# A minibinder for a head-tail adaptor protein

Target, a head-tail adaptor protein from Gammaproteobacteria: MEGHIDDVFVSVAASRTVDIGGGWVDGIWTPGVPDTKPYVVNIQAASDREVDFIRQGGERITDLRRIYINQGDMQLIDQTGTWTFLGQQWKVVKCDNRYWRNYCKVLVMRIDDQSGGPA

Starting minibinder, 91 residues: SNEFNEEKLEEFIEIVKEIKEKLDEIKEEAKSEDDFERKADELQEEYKDELKEIIKYATLKQIKLLWEIVKEILADHEDEAQDFFYILFIQ

Co-folded model of the target and the binder:
């Protein structure tokens, strides 16, 4: 049995972007330089427990997804960065990337781009 | 042989029920969230190869059925069920 996860967990092309080198200079924010790397993600709905936890925190929930990554530069994946897949941008809610696993899982939430416009 | 039949389905279900029992024990005995997750991952590795072999020739329709069965048996362990089923299909 090989490589059939896409038939059960939807698989899509994705990318992850982090800002490198940003910071405050003389009281002025200096934006970082974006660094984008490609991934393939398997998508699953967030569990009822995950949804309830976020709601208890008072944050507005737009679209909450659990994604799995088992290829690429997985060791770079952490709590930072912005994910892009399915034509949307997604912020990291919780990254679960354990050194003993051959996969990484990330809970992400869709960013509503109503105020910032396209980047 | 090269078939996923009723005998293999029964074997799969029996193993998933055993996994449920062990997850219940780990949850009660774990000293922290990290301890629980480490032990749950070790449990997954313990059964991974056997379950992969049992479902080796299952059709897509049968795999979707198995996923519904896993969700039912492991209802109290939804996160672990998703991780566990996912790992059956990766290298």
């Amino acid at each position: 049995m090989e490589g059939h996860i896409d038939d059960v967990f939807v698989s899509v092309a994705a990318s992850r972007t982090v800002d490198i080198g940003g910071g405050w200079v003389d009281g002025i924010w200096t934006p970082g330089v974006p660094d984008t790397k490609p991934y393939v993600v398997n998508i699953q709905a967030a569990s009822d427990r995950e949804v309830d936890f976020i709601r208890q925190g008072g944050e507005r929930i737009t679209d909450l997804r659990r994604i799995y990554i088992n290829q690429g530069d997985m060791q770079l994946i952490d709590q930072t960065g912005t994910w892009t897949f399915l034509g949307q941008q997604w912020k990291v809610v919780k990254c679960d990337n354990r050194y003993w696993r051959n996969y990484c899982k990330v809970l992400v939430m869709r960013i509503d781009d109503q105020s910032g416009g396209p980047a | 042989s090269n078939e996923f039949n009723e005998e293999k389905l029964e074997e799969f279900i029996e193993i998933v029920k055993e996994i449920k029992e062990k997850l219940d024990e780990i949850k009660e005995e774990a000293k922290s969230e990290d301890d629980f997750e480490r032990k749950a991952d070790e449990l997954q590795e313990e059964y991974k190869d056997e379950l992969k072999e049992i479902i080796k020739y299952a059709t897509l329709k049968q795999i979707k059925l198995l996923w519904e069965i896993v969700k039912e048996i492991l209802a109290d362990h939804e996160d672990e069920a998703q991780d566990f089923f996912y790992i059956l299909f990766i290298q």

The site on the target spans strands carrying Phe9, Asn42, Arg66, Tyr68 and Lys105, a short helix containing Glu50, and loops that include Asn70 and the stretch from Arg98 to Tyr103. The binder lays helix 4 across the strands and helix 2 against that stretch.

Every structure and effect described here is computed, not measured. Each trial alters the best design so far, called the parent, and is compared with it. The starting design is the first parent.

## The charged faces of helices 2 and 4

Trial 1. Is D79T a gain, a loss or a wash?

Prediction: A wash, so the parent stays. In helix 4, binder Asp79 forms salt bridges with target Arg49 and Arg66 and a hydrogen bond to Ser47, but lies near the negatively charged Glu50. Threonine only grazes this patch. Relief from repulsion may offset the lost bonds.

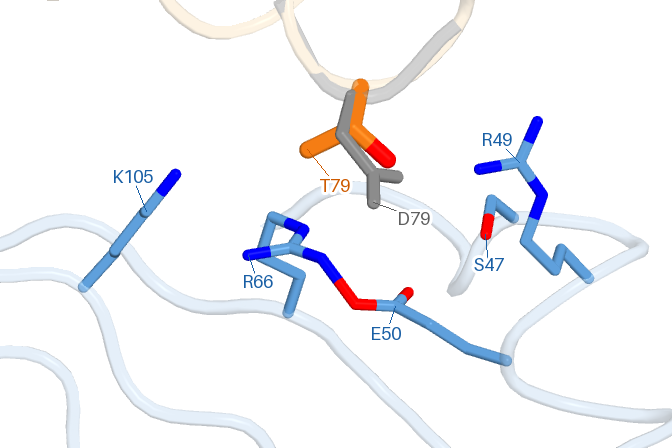
D79T, with the old side chain gray, the new one orange, and target Ser47, Arg49, Glu50 and Arg66 blue. Dashes in these pictures mark polar contacts in a single prediction; the text goes by what most predictions agree on, which may be fewer bonds.

Trial 2. How does D41I compare with the parent?

Prediction: It probably underperforms, and is dropped. Binder Asp41, in helix 2, hydrogen-bonds to target Trp100 and pairs with Arg101. Isoleucine still rests against Trp100 but can make neither polar link, and the binder shifts, losing other salt bridges. Nonpolar contact alone seems insufficient here.

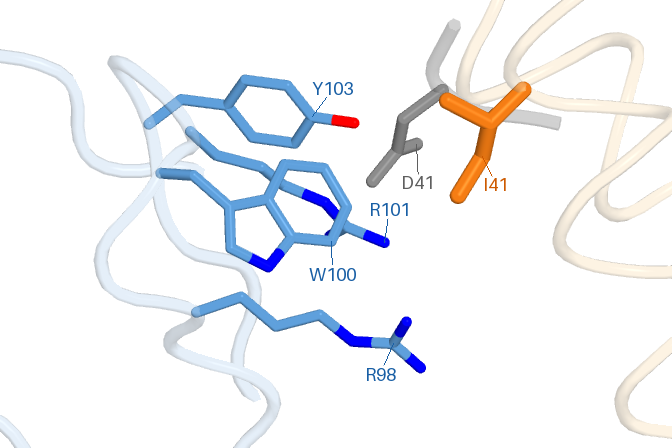
D41I beside target Arg98, Trp100, Arg101 and Tyr103.

Trial 3. Is D83Y a favorable change for binding?

Prediction: No, it is strongly unfavorable and is discarded. Binder Asp83, in helix 4, bridges target Arg66 and Lys105 and hydrogen-bonds to Tyr68. With tyrosine, the binder cannot be placed reliably on the target. The ring may be too large for this spot.

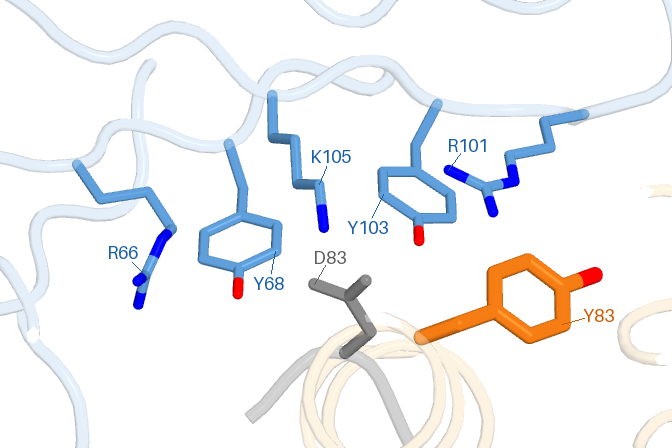
D83Y among target Arg66, Tyr68 and Lys105.

Trial 4. Would D34Y be a step backward?

Prediction: No, more like standing still, and the parent remains. Binder Asp34, in helix 2, pairs with target Arg98, whereas tyrosine finds no lasting partner. Nearby contacts rearrange and binder Asp41 picks up Arg98, which may compensate.

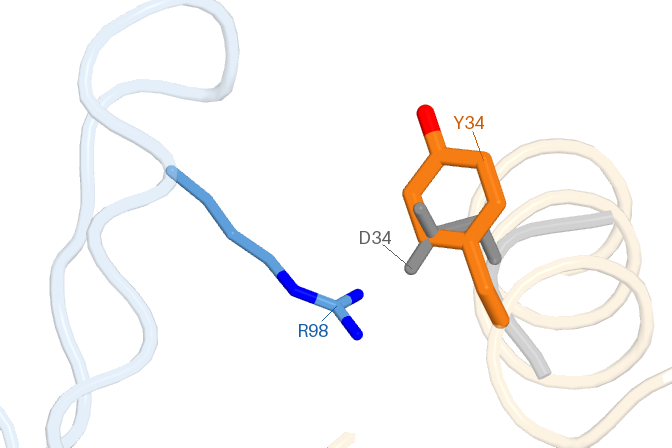
D34Y near target Arg98.

Trial 5. Could Q82E + D83F weaken the interaction?

Prediction: Yes, it likely weakens it greatly, and neither change is kept. In the parent, binder Gln82 touches target Gln44 and hydrogen-bonds to Arg66, beside the salt bridges of binder Asp83. The variant has no dependable bound arrangement. Another ring at position 83 is a plausible cause, although Q82E may contribute.

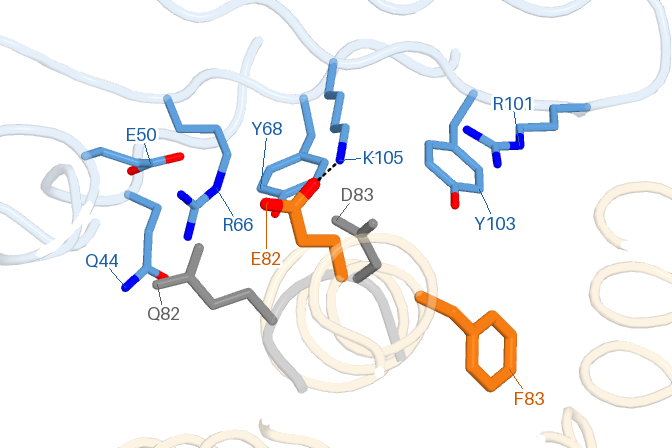
Q82E + D83F with target Gln44, Arg66, Tyr68 and Lys105.

Trial 6. Does W67N + D83V help, hurt or make no difference?

Prediction: It makes little difference, so the parent stands. Binder position 67, in helix 3, only brushes the target with either side chain. Binder Val83 gives up aspartate's polar bonds but nestles against target Tyr103 and Lys105, while the binder shifts and helix 2 gains links to target Arg98 and Tyr99. At least in this pairing, position 83 can apparently do without its charge.

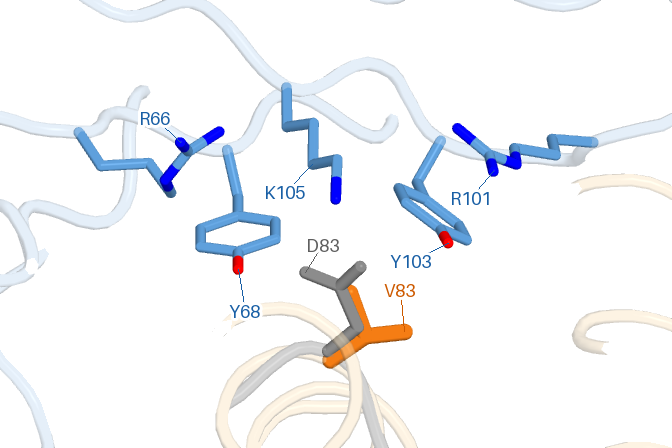
D83V with target Arg66, Tyr68, Tyr103 and Lys105.

## Along helix 4 and its neighboring helices

Trial 7. Is K52F + F89V a gain, a loss or a wash?

Prediction: A wash, and the pair is not carried forward. Binder position 52, in helix 2, has no persistent target contact before or after. In helix 4, Phe89 lies against target Met1 and Ile5, while Val89 meets target Val8 and Phe9 as the binder moves. One hydrophobic contact may be standing in for another.

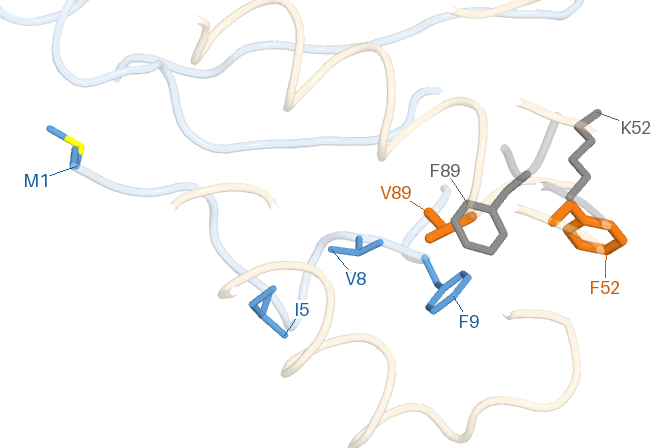
K52F + F89V with target Met1, Ile5, Val8 and Phe9.

Trial 8. How does R38F + D83Y measure up to the parent?

Prediction: It probably falls far short, and is set aside. The changes replace binder Arg38, which leans on target Trp100 from helix 2, and Asp83 with its polar network. No trustworthy placement emerges from which to read new contacts. D83Y alone has a similar effect, so little can be concluded about R38F.

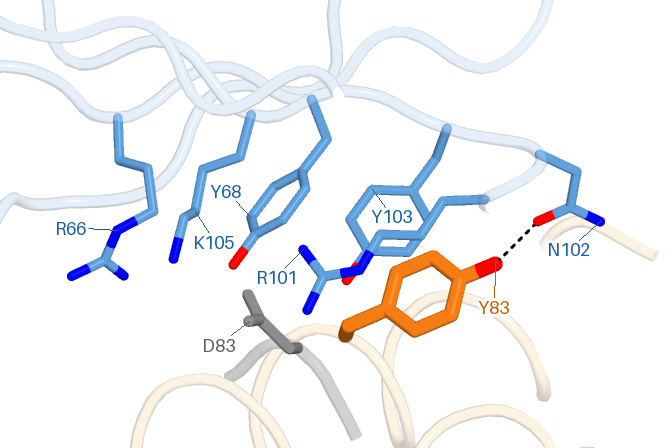
D83Y surrounded by target Arg66, Tyr68, Arg101, Tyr103 and Lys105.

Trial 9. Does I90Y favor binding to the target?

Prediction: Yes, it is favorable, and this design becomes the parent. Binder Ile90, at the end of helix 4, touches target Tyr103. Tyrosine instead lies against target Phe9 and hydrogen-bonds to its backbone. The binder shifts, giving up helix 3 contacts with target Asp7 and Val8 and the salt bridge from its Glu37 to target Arg101. A ring that both packs and bonds seems to outweigh those losses.

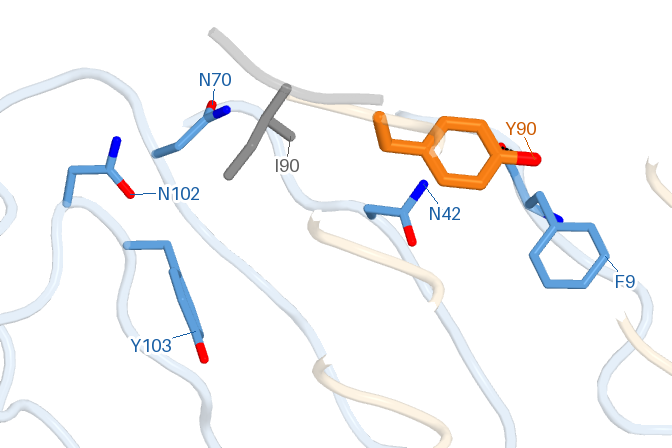
I90Y with target Phe9, Asn42 and Tyr103.

Trial 10. Would D41I + D79L set the binder back?

Prediction: Yes, binding is expected to worsen, so both changes are dropped. Binder Ile41 stays against target Trp100 and Arg101 without aspartate's hydrogen bond and salt bridge. Binder Leu79 loses the bridge to target Arg66 and only skims the surface. D41I already hurts alone in the earlier parent, leaving leucine's share uncertain.

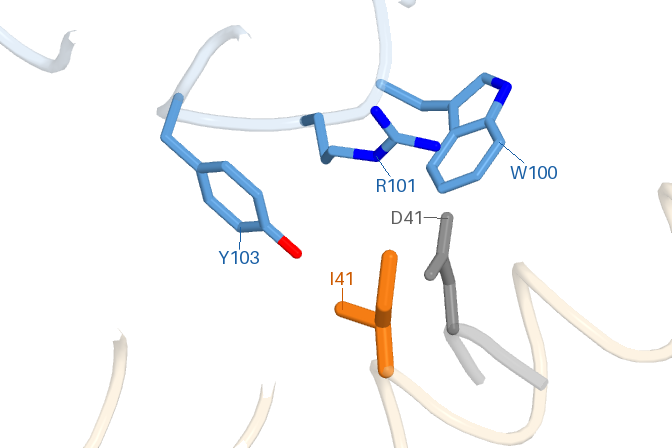
D41I next to target Trp100, Arg101 and Tyr103.

Trial 11. Could I69V loosen the binder's hold?

Prediction: Unlikely; modelled binding stays similar, and the parent is retained. Neither isoleucine nor valine at binder position 69, in helix 3, makes sustained contact with the target, which may be why a slightly smaller side chain matters little.

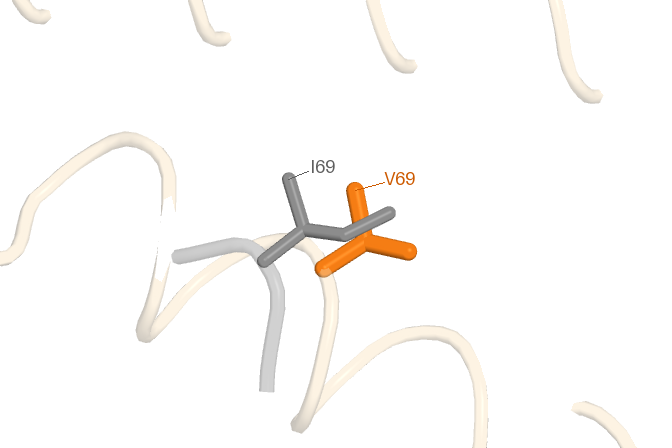
I69V, with no target residue close enough to be drawn.

## Around target Arg98 and Arg66

Trial 12. Is E37A helpful, harmful or neutral?

Prediction: Helpful, and it joins I90Y in the new parent. Binder Glu37, in helix 2, pairs with target Arg98 but also approaches target Asp96. Alanine simply sits against Arg98. Removing the repulsion between two acids may be worth more than the salt bridge, and alanine also suits a helix.

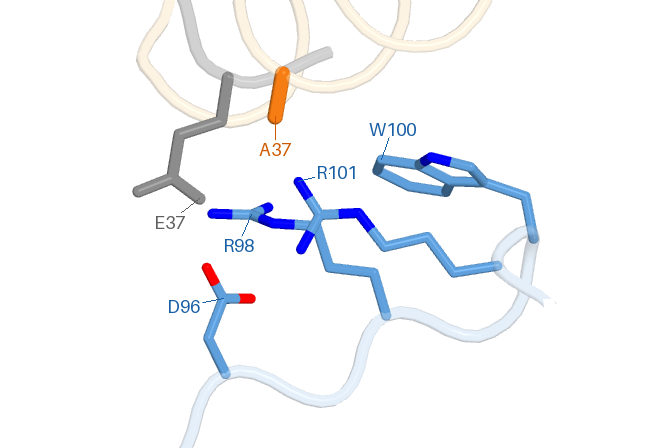
E37A near target Asp96 and Arg98.

Trial 13. Does Q82D amount to a gain, a loss or a wash?

Prediction: A wash, so glutamine stays. Binder Gln82 hydrogen-bonds to target Arg66 and the backbone of Ala45. Aspartate gains a salt bridge to Arg66 but lies near target Glu50, while binder Asp79 and Asp83 lose their own bridges to Arg66. The acids appear to compete for the same partner.

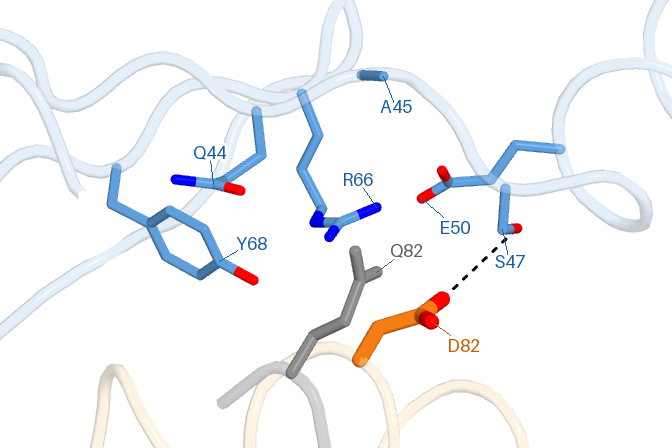
Q82D with target Ala45, Glu50, Arg66 and Tyr68.

Trial 14. How does D79Y fare against the parent?

Prediction: It probably does worse, and is not kept. In this parent, binder Asp79 bridges target Arg66 and Lys105. Tyrosine contacts both, along with target Glu50, and hydrogen-bonds to Arg66, but cannot form salt bridges. Since threonine is tolerated in the starting design, added bulk may matter as well as lost charge.

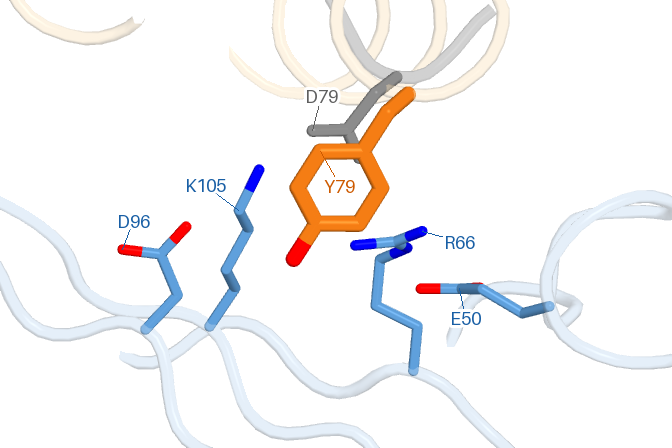
D79Y among target Glu50, Arg66 and Lys105.

## Around target Tyr68 and Asn70

Trial 15. Is D83P favorable for binding the target?

Prediction: No, it is highly unfavorable, and aspartate remains. Proline touches target Tyr68 and Tyr103 but loses the salt bridges and hydrogen bonds of binder Asp83. The binder moves, and helix 2 loses packing against target Arg98, Trp100 and Arg101. Uncharged valine is tolerated alongside W67N, so proline's tendency to distort a helix is a likely part of the explanation.

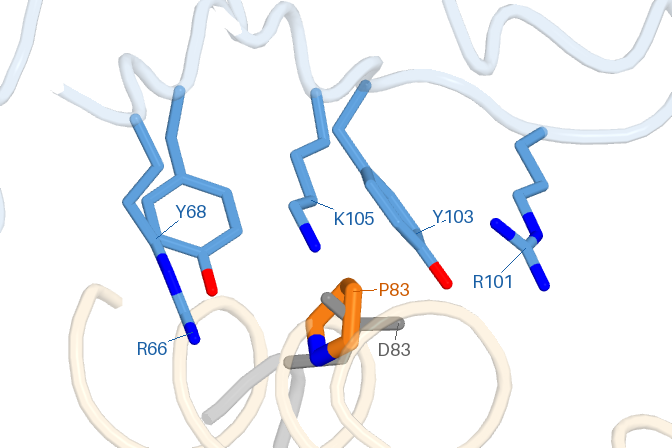
D83P with target Arg66, Tyr68, Tyr103 and Lys105.

Trial 16. Would Y86L be a step backward?

Prediction: Yes, computed binding worsens sharply, and the change is rejected. Binder Tyr86, in helix 4, fits among target Asn42, Tyr68 and Tyr103 and hydrogen-bonds to Asn70. Leucine touches target Val8, Asn42 and Tyr68 but loses Tyr103 and the hydrogen bond, and binder Tyr90 no longer rests on target Phe9. Tyrosine's ring and hydroxyl may both help seat the helix.

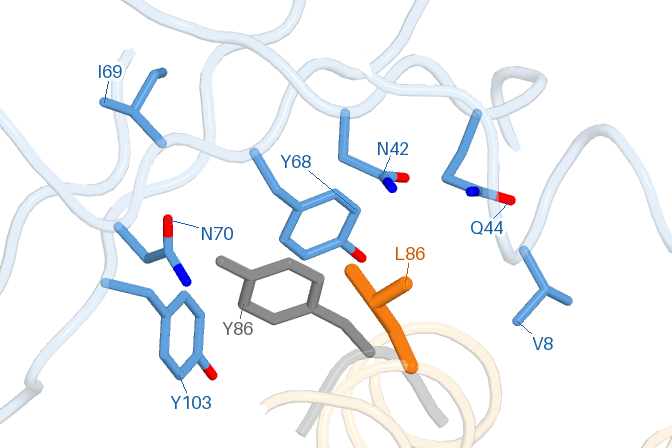
Y86L with target Asn42, Tyr68, Asn70 and Tyr103.

Trial 17. Could A37V + Q91N weaken the interaction?

Prediction: Unlikely; the pair is expected to strengthen it, and both changes are kept. Binder Val37 rests on target Arg98 as alanine does, with more nonpolar surface to offer. At the binder's tail, Gln91 hydrogen-bonds to target Asn102, while the shorter asparagine bonds to both Asn102 and Asn70. Either change, or both, could account for the gain.

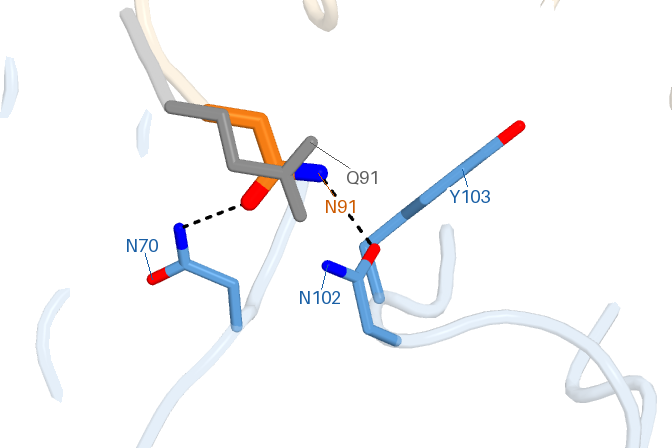
Q91N beside target Asn70, Asn102 and Tyr103.

## The whole interface

The best design carries E37V + I90Y + Q91N. It is predicted to be far better than the start, with a confidently modelled interface.

Its sequence: SNEFNEEKLEEFIEIVKEIKEKLDEIKEEAKSEDDFVRKADELQEEYKDELKEIIKYATLKQIKLLWEIVKEILADHEDEAQDFFYILFYN

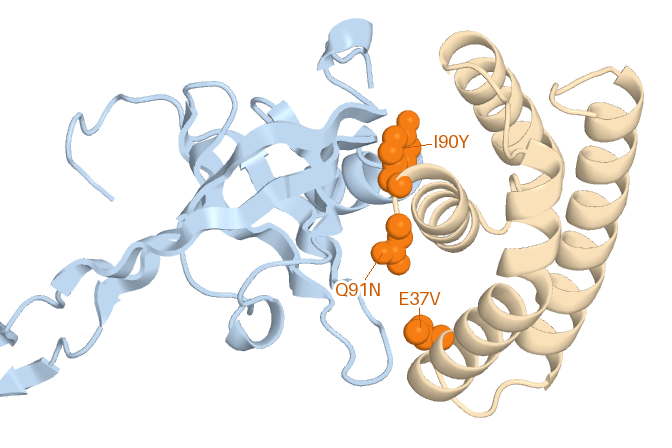
The final complex, with the target pale blue, the binder pale orange and side chains that differ from the start as orange spheres.

The predictions favor a binder whose helix 4 combines aromatic packing with hydrogen bonds: Tyr86 among target Tyr68, Asn70 and Tyr103, and Tyr90 against target Phe9. Binder Asp79 and Asp83 suit the positive patch of target Arg66 and Lys105, although compact neutral residues can serve, namely threonine at 79 or, together with W67N, valine at 83.

On binder helix 2, they favor Asp41 for its polar bonds to target Trp100 and Arg101, and a small nonpolar residue over glutamate at 37, near target Asp96. Binder Asn91 fits beside target Asn70 and Asn102, though its benefit is seen only together with A37V.

The modelled outcomes argue against aromatic rings or proline at binder position 83, leucine at 86, tyrosine at 79 and isoleucine at 41.